Lessons from side-chain swaps in a minibinder for a Hymenobacter Hpt domain

The target is an Hpt domain-containing protein from Hymenobacter: MNPQFFIRPSSMHIGQLITATMGPPAPVHYDFSGLGKLAHDAGFVREIQHMFIDRVPGQLVQLETAIEAGDWTSIAHQAHSLKATFGNLCIEPGLGLLKEMEVIAYQHRDKLELRAILLGVAEAAEAVLGIFRQELGRAA

The starting binder is: MSRPKRKARRIIIEVIFTGEVTDEDYEELLATLSEEDREELRRLRENDPDAFLDRFIDFAKEEYP

In silico complex, binder last:
């Protein structure tokens, strides 16, 4: 059964994409094993974490905007970009959702389904963002 | 002497966060490869974009010791 999600206001930040009424964020997996030897380069890992923090929140806002406008090209483009990010950082849940979103966008299928998927992606992204911000603040 | 590392590092980061390879970065990496590896990347770019991205970033990682 697909849970009911209410439509969020259009100008919300990523942290506001996940409502408190859904309870605490679900666990997320991520790792740097996909980076090979670079996973052991602390400077490179910190640069990846900084880039994630700098880029992903804006991409999620752009994705929300594209979904509400029915802009299938923009939806596919943002989903593709985030898919590369989540894939290389082994982020689950989230990667599978982005693959599904890209397919739905190419099929021009259903805006309501895309809204539900976006909430799941945003939840995973928020969890990873929180961890990265904490790690970079502690290392700084 | 660390310029090849920085170029590969930037290329890897850009692919991770865009899922795309610019023509400039593509040609720069091709110039470092054998003709066999160049042909592999050309084929993948035309026929299997997801495999292309994976293979391209693997080659870029080999330029980063």
């Amino acid at each position: 059964m697909n849970p009911q999600f209410f439509i969020r206001p259009s100008s919300m930040h990523i942290g506001q994409l996940i409502t408190a009424t859904m309870g605490p964020p679900a666990p997320v997996h991520y790792d740097f094993s996909g980076l090979g030897k670079l996973a052991h380069d602390a400077g490179f890992v910190r640069e990846i974490q900084h880039m994630f923090i700098d880029r992903v929140p804006g991409q999620l806002v752009q994705l929300e905007t594209a979904i509400e406008a029915g802009d299938w090209t923009s939806i596919a483009h943002q989903a593709h970009s985030l898919k590369a990010t989540f894939g290389n950082l082994c982020i689950e849940p989230g990667l599978g959702l982005l693959k599904e979103m890209e397919v739905i966008a190419y099929q021009h299928r259903d805006k309501l389904e895309l809204r539900a998927i976006l909430l799941g992606v945003a939840e995973a992204a928020e969890a990873v963002l929180g961890i990265f911000r904490q790690e970079l603040g502690r290392a700084a | 002497m660390s310029r090849p590392k920085r170029k590969a590092r930037r290329i890897i980061i850009e692919v991770i966060f865009t899922g795309e390879v610019t023509d400039e970065d593509y040609e720069e990496l091709l110039a470092t490869l054998s003709e066999e590896d160049r042909e592999e990347l050309r084929r993948l770019r035309e026929n299997d974009p997801d495999a292309f991205l994976d293979r391209f970033i693997d080659f870029a990682k080999e330029e980063y010791p």

Every structure and binding outcome here is a computer prediction rather than a measurement.

The starting binder is our first template, the best design so far. The first trial makes two swaps in its first helix, Ile12→His and Phe17→Thr. Ile12 grazes the target's Leu38 and Phe44, while Phe17 nestles among the target's Ile48, Met51, Phe52, Arg55 and Thr85. Is this variant worth pursuing? No, it is predicted to bind far worse, with no reliable placement on the target. Two polar side chains may suit this greasy surface poorly.

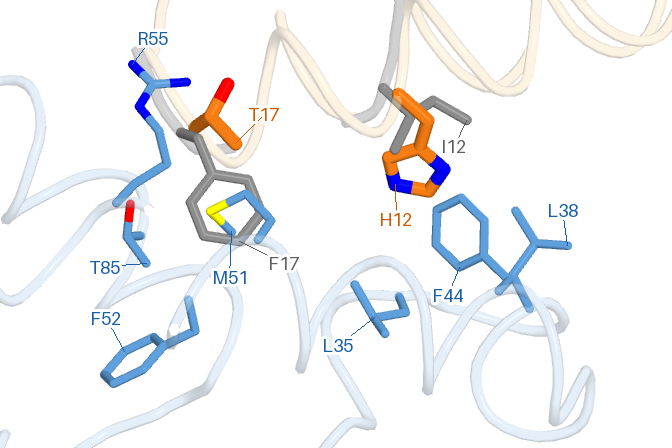
Phe17→Thr and Ile12→His near the target's Phe44, Met51 and Phe52, with old side chains gray, new ones orange and target residues blue. Each close-up shows one of several predicted models, with close polar atoms joined by dashes; the discussion ignores those that don't recur across predictions.

Ile13 lies against the target's Phe44, Glu47 and Met51, and Ile57, in the fourth helix, brushes its Asn88. Do Ile13→Phe and Ile57→Asn make the binder stickier? No, less sticky in the model. Phe13 adds the target's Ile48 and Asn57 hydrogen-bonds to Asn88, but the binder's Arg9 and Glu20 lose hydrogen bonds. The larger ring may shift the helix.

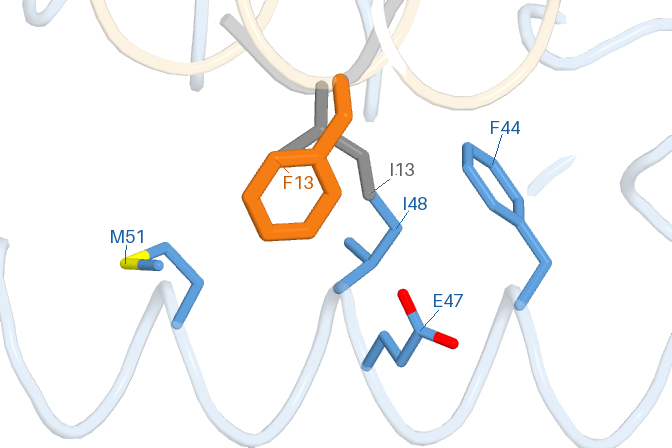
Ile13→Phe with the target's Phe44, Glu47, Ile48 and Met51.

Arg9 forms a salt bridge with the target's Glu47, hydrogen-bonds to its Gly43 backbone and leans on Phe44. With Arg9→Val, and Phe17→Tyr in the patch around the target's Met51, would the binder hold more firmly? No, far less firmly by prediction, and no dependable complex emerges. Burying tyrosine's hydroxyl could be costly, though Arg9's bonds are removed too.

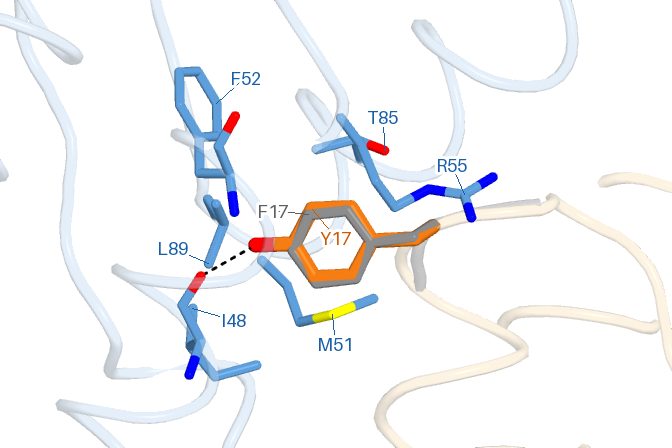
Phe17→Tyr among the target's Ile48, Met51, Phe52 and Leu89.

If we give up those same two side chains through Arg9→Tyr and Phe17→Leu, do we lose affinity? Yes, predicted affinity falls steeply, and the binder's position is again uncertain. Leucine is hydrophobic, so greasiness at 17 is apparently not enough. Shape may matter, or the fault may lie at 9.

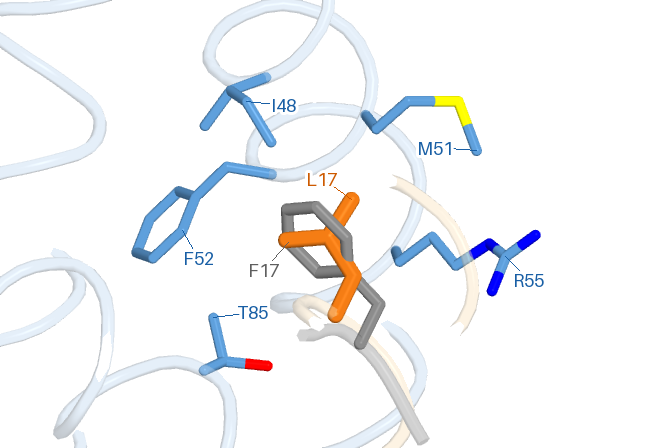
Phe17→Leu with the target's Ile48, Met51, Phe52, Arg55 and Thr85.

Pro49, in the fourth helix, has no lasting contact, while Tyr64, in the tail, rests on the target's Leu38 and hydrogen-bonds to its Asp41. Is a variant with Pro49→Arg and Tyr64→Val worth pursuing? Yes, it is predicted to bind better, and it becomes the template. Arg49 lies along the target's His80, forms a salt bridge with Glu102 and hydrogen-bonds to Tyr106. Val64 keeps Leu38 and gains a backbone hydrogen bond to the target's Lys37, although Arg9 loses its bond to Gly43. Arginine's reach into a new patch plausibly helps, but the swaps share the credit.

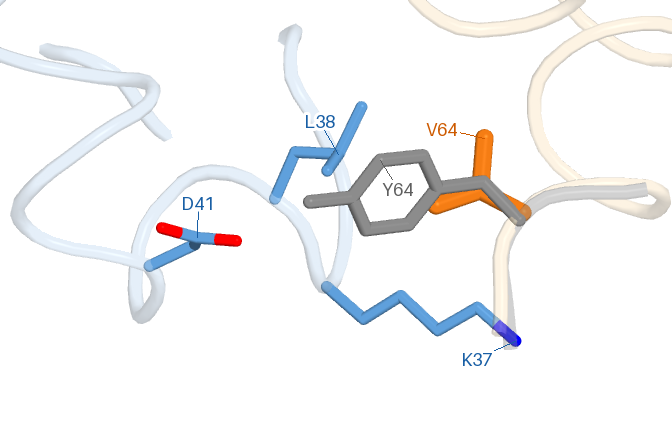
Tyr64→Val beside the target's Lys37, Leu38 and Asp41.

The loop residue Glu20 now only skims the target's His77, and Leu53, in the fourth helix, skims its His80. Do Glu20→Leu and Leu53→His make the binder stickier? No, it is computed to be less sticky. Leu20 has no stable partner, and His53 stays at the fringe of His80. These small contact changes do not explain the drop.

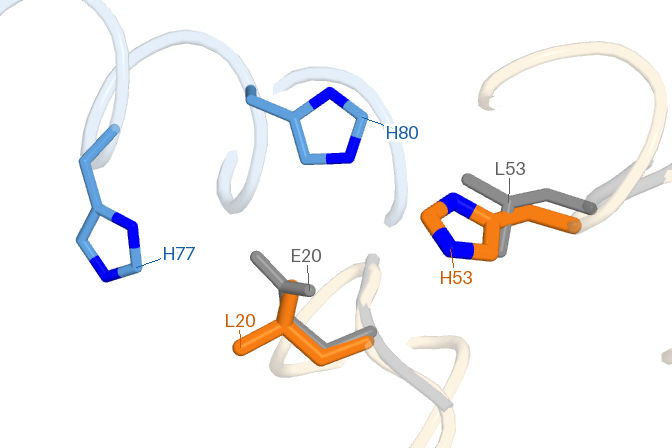
Leu53→His and Glu20→Leu near the target's His77 and His80.

Lys61, in the fourth helix, hydrogen-bonds to the target's Gly34 backbone and lies against Leu35, while Ile12 still grazes Leu38 and Phe44. Would Ile12→Thr and Lys61→Arg give a firmer hold? No, a looser one is predicted. Arg61 repeats lysine's contacts, and Thr12 settles against Leu38 and Phe44. A hydroxyl may be unwelcome between those nonpolar residues.

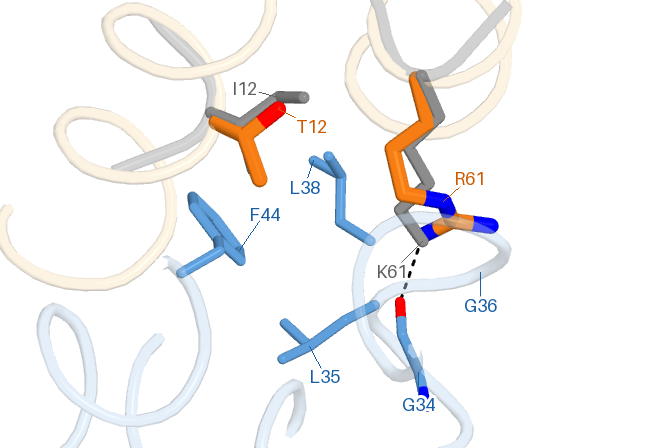
Lys61→Arg and Ile12→Thr with the target's Gly34, Leu35, Leu38 and Phe44.

Ile16, in the first helix, hydrogen-bonds through its backbone to the target's Thr85 and sits against Asn88, which Ile57 also brushes. If we make Ile16→Glu and Ile57→Leu, do we lose affinity? Yes, the predicted loss is large, and the model cannot settle on a complex. Glutamate is the likelier culprit, since it would bring a charge close to the target's nonpolar Leu35 and Ile48.

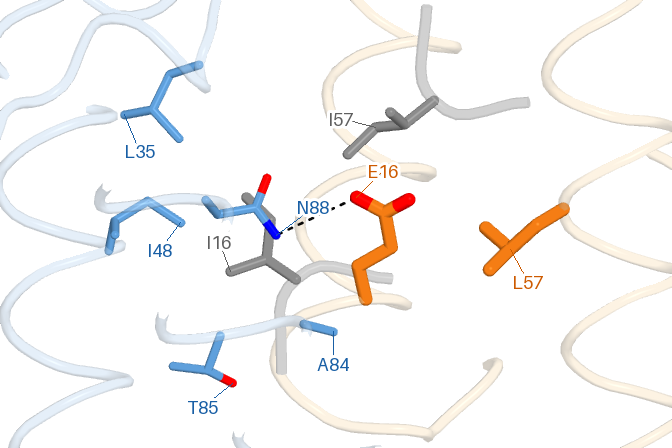
Ile16→Glu and Ile57→Leu near the target's Leu35, Ile48, Thr85 and Asn88.

The next trial combines Ile16→Phe, at that same Thr85 site, with Arg49→Lys, replacing the link to the target's His80, Glu102 and Tyr106. Is this worth pursuing? No, it is expected to bind far worse. Phe16 keeps a backbone bond to Thr85, adds one to Asn88 and reaches Leu35, but Lys49 retains just a glancing touch on His80. Lysine may be a poor substitute for arginine's broad, flat tip, or the ring may crowd position 16.

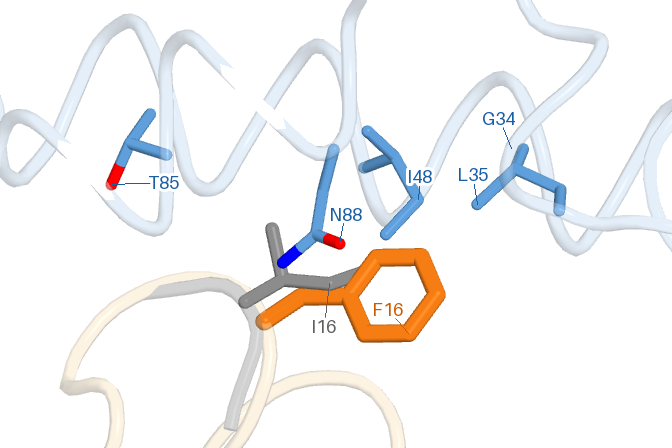
Ile16→Phe with the target's Leu35, Ile48, Thr85 and Asn88.

Phe17 still fills the patch around the target's Met51, with a backbone bond to Arg55. Leu53 skims the target's His80, and its neighbor Asp54 has no regular partner. Do Phe17→Ala, Leu53→Gln and Asp54→Tyr make the binder stickier? Yes, stickier by prediction, and all three enter the template. Ala17 keeps contact with Met51 and Arg55. Gln53 meets the target's Ala84 and hydrogen-bonds to Asn88, while Tyr54 covers Gly87 and Asn88. Elsewhere, Arg9 regains Gly43, Ile12 and Lys61 draw closer to Phe44 and Leu38 respectively, and Arg49 loses Tyr106. Glycine leaves room for a flat ring, and the new fourth-helix contacts may offset the smaller side chain at 17.

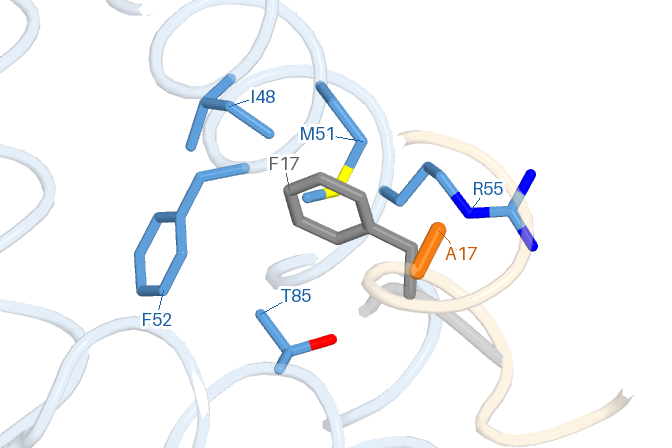
Phe17→Ala with the target's Ile48, Met51, Phe52, Arg55 and Thr85.

Gly19, in the loop after the first helix, makes a backbone hydrogen bond to the target's His80, and Gln53 engages Ala84 and Asn88. With Gly19→Gln and Gln53→Lys, would the binder hold more firmly? No, the predicted hold is far weaker, with no trustworthy arrangement to inspect. The loop may need glycine's small size and flexibility, or lysine may fail to replace the amide's bond.

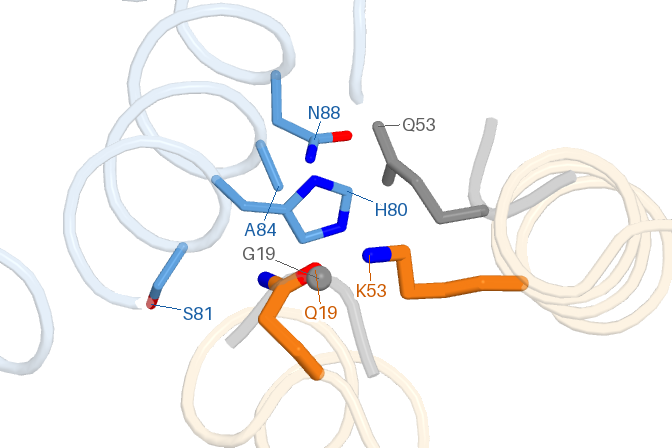
Gly19→Gln and Gln53→Lys near the target's His80, Ser81, Ala84 and Asn88.

Arg49 contacts the target's His80 and Glu102, and Tyr54 covers Gly87 and Asn88. If we make Arg49→Lys and Tyr54→Phe, do we lose affinity? Yes, computed affinity falls. Phe54 covers the same residues, but Lys49 keeps His80 without the salt bridge, and the binder's Arg9 and Lys61 each lose a contact. Both lysine variants at 49 have fared worse, suggesting a preference for arginine, though neither tests it alone.

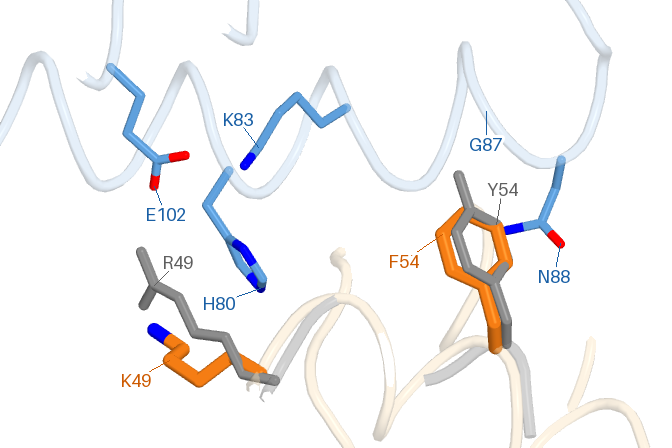
Tyr54→Phe and Arg49→Lys with the target's His80, Gly87, Asn88 and Glu102.

Arg9 now bridges to the target's Asp41 and Glu47, besides contacting Gly43 and Phe44. Ile13 lies against Phe44, Glu47 and Met51, and Asp50, in the fourth helix, pairs with the target's Lys83 near the like-charged Glu102. Is a variant with Arg9→Asn, Ile13→His and Asp50→Met worth pursuing? No, predicted binding is far worse. Asn9 keeps only Phe44, His13 trades Phe44 for Ile48, and Met50 touches Lys83 without pairing charges. Arg49 also loses Glu102. Shedding salt bridges while making the first helix's face less hydrophobic probably costs too much.

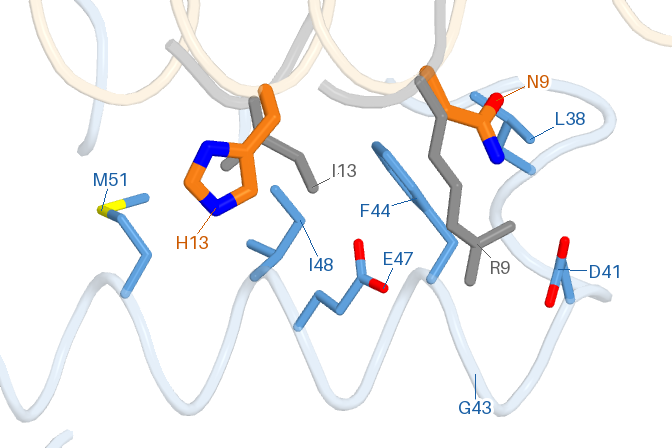
Ile13→His and Arg9→Asn near the target's Asp41, Phe44, Glu47 and Met51.

Do Arg9→Asp, Ile12→Val and Tyr54→Phe make the binder stickier? Here Arg9 has its two acidic partners, Ile12 rests on the target's Phe44, and Tyr54 covers Gly87 and Asn88. No, the model finds it less sticky. Val12 and Phe54 keep those contacts, but Asp9, though touching Phe44, sits near the target's Asp41 and probably repels it. The binder also loses its Arg49 salt bridge and Gln53 hydrogen bond.

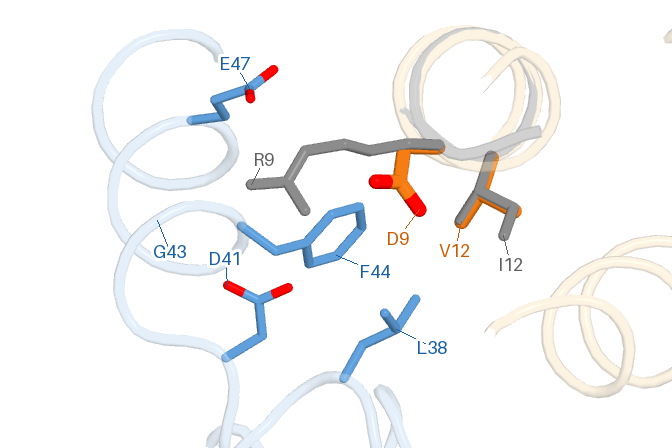
Arg9→Asp and Ile12→Val with the target's Leu38, Asp41, Phe44 and Glu47.

Ala17 touches the target's Met51 and Arg55, and Arg9 holds its salt bridges. Would Arg9→Leu with Ala17→Phe give a firmer hold? No, about as firm as before by prediction, so the template stays. Leu9 lies against the target's Leu38 and Phe44, Phe17 returns to Ile48, Met51, Phe52 and Thr85, and Ile12 loses Phe44. Hydrophobic contact apparently can compensate for Arg9's bonds.

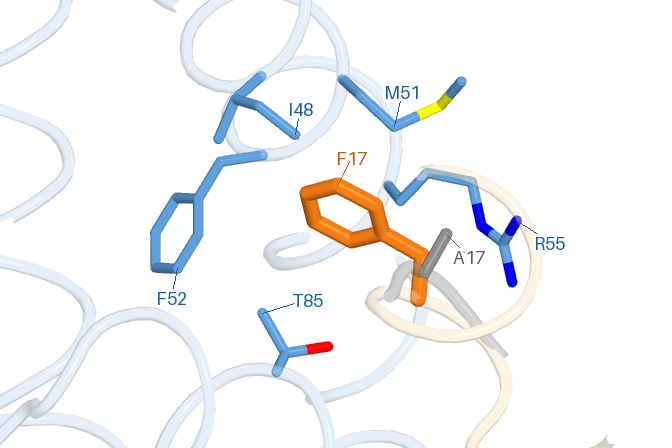
Ala17→Phe among the target's Ile48, Met51, Phe52, Arg55 and Thr85.

Glu14, in the first helix, grazes the target's Arg55, while Val64 contacts its Lys37 and Leu38. If we make Glu14→Tyr and Val64→Leu, do we lose affinity? No, predicted affinity is roughly kept, and the template is unchanged. Neither new residue finds a lasting partner, although Ala17 gains a backbone bond to the target's Ser81. These edge positions seem to contribute little.

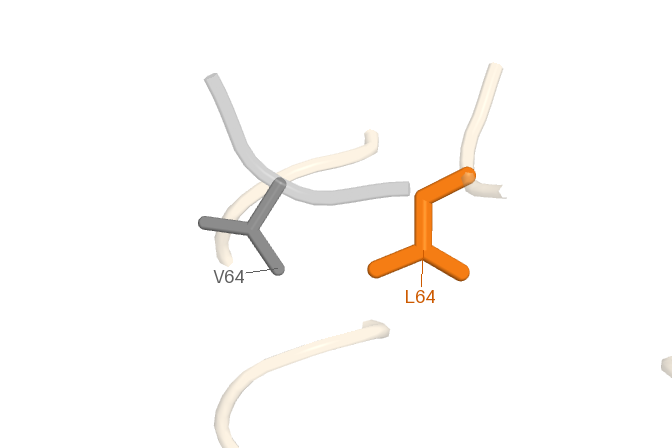
Val64→Leu, with the old binder laid onto the new pose and no target residue close enough to draw.

Lys61 bonds to the target's Gly34 backbone and lies along Leu35 and Leu38, while Arg9 still pairs with Asp41 and Glu47. Is a variant with Arg9→Leu and Lys61→Ile worth pursuing? Yes, it is predicted to bind better, and both swaps are kept. Leu9 meets Leu38 and Phe44, and Ile61 meets Leu35, Lys37 and Leu38, though Arg49 loses its salt bridge. Together they flank the target's Leu38, probably burying it without the cost of stripping water from charged groups.

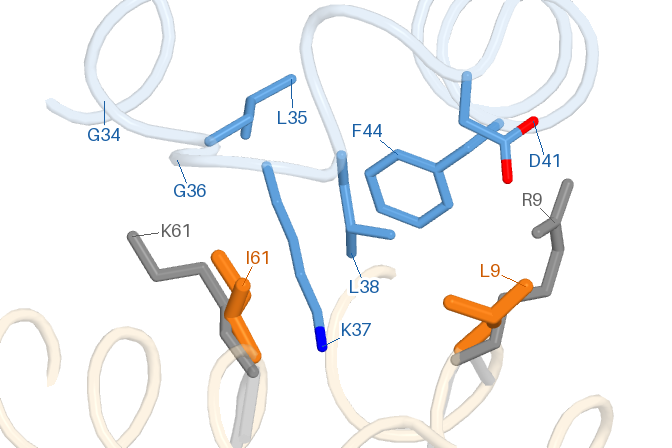
Lys61→Ile and Arg9→Leu around the target's Leu35, Lys37, Leu38 and Phe44.

This is the best design overall, with a confidently modelled interface and far better predicted binding than the start. It carries Arg9→Leu, Phe17→Ala, Pro49→Arg, Leu53→Gln, Asp54→Tyr, Lys61→Ile and Tyr64→Val: MSRPKRKALRIIIEVIATGEVTDEDYEELLATLSEEDREELRRLRENDRDAFQYRFIDFAIEEVP

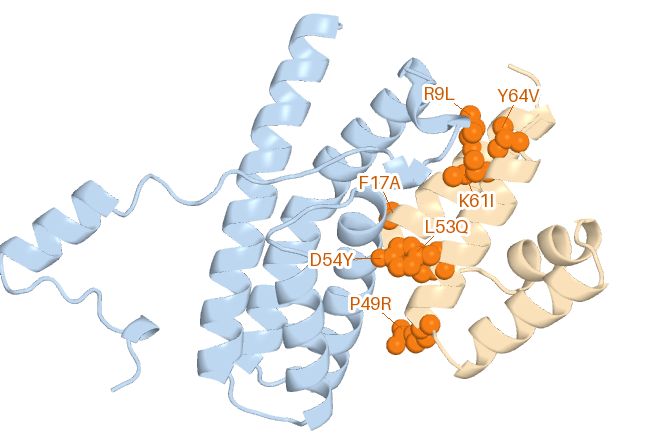
The final complex, with the target pale blue, the binder pale orange and side chains that differ from the start as orange spheres.

So what does this target want? The predictions favor aliphatic side chains over its Leu35, Leu38, Phe44 and Met51, supplied by the binder's Leu9, Ile12, Ile13 and Ile61. They favor Ile16 through Gly19 lying close enough for backbone hydrogen bonds to the target's Thr85, Ser81 and His80, with alanine or phenylalanine workable at 17. On the more polar side, they favor the binder's Arg49 against the target's His80, Asp50 paired with Lys83, Gln53 bonded to Asn88, and Tyr54 over Gly87.

They disfavor polar residues at binder positions 12 and 13, acids at 9 and 16, phenylalanine at 13 and 16, lysine at 49, and replacing Gly19. Because every trial combines swaps, each of these preferences is an inference about how side chains work together.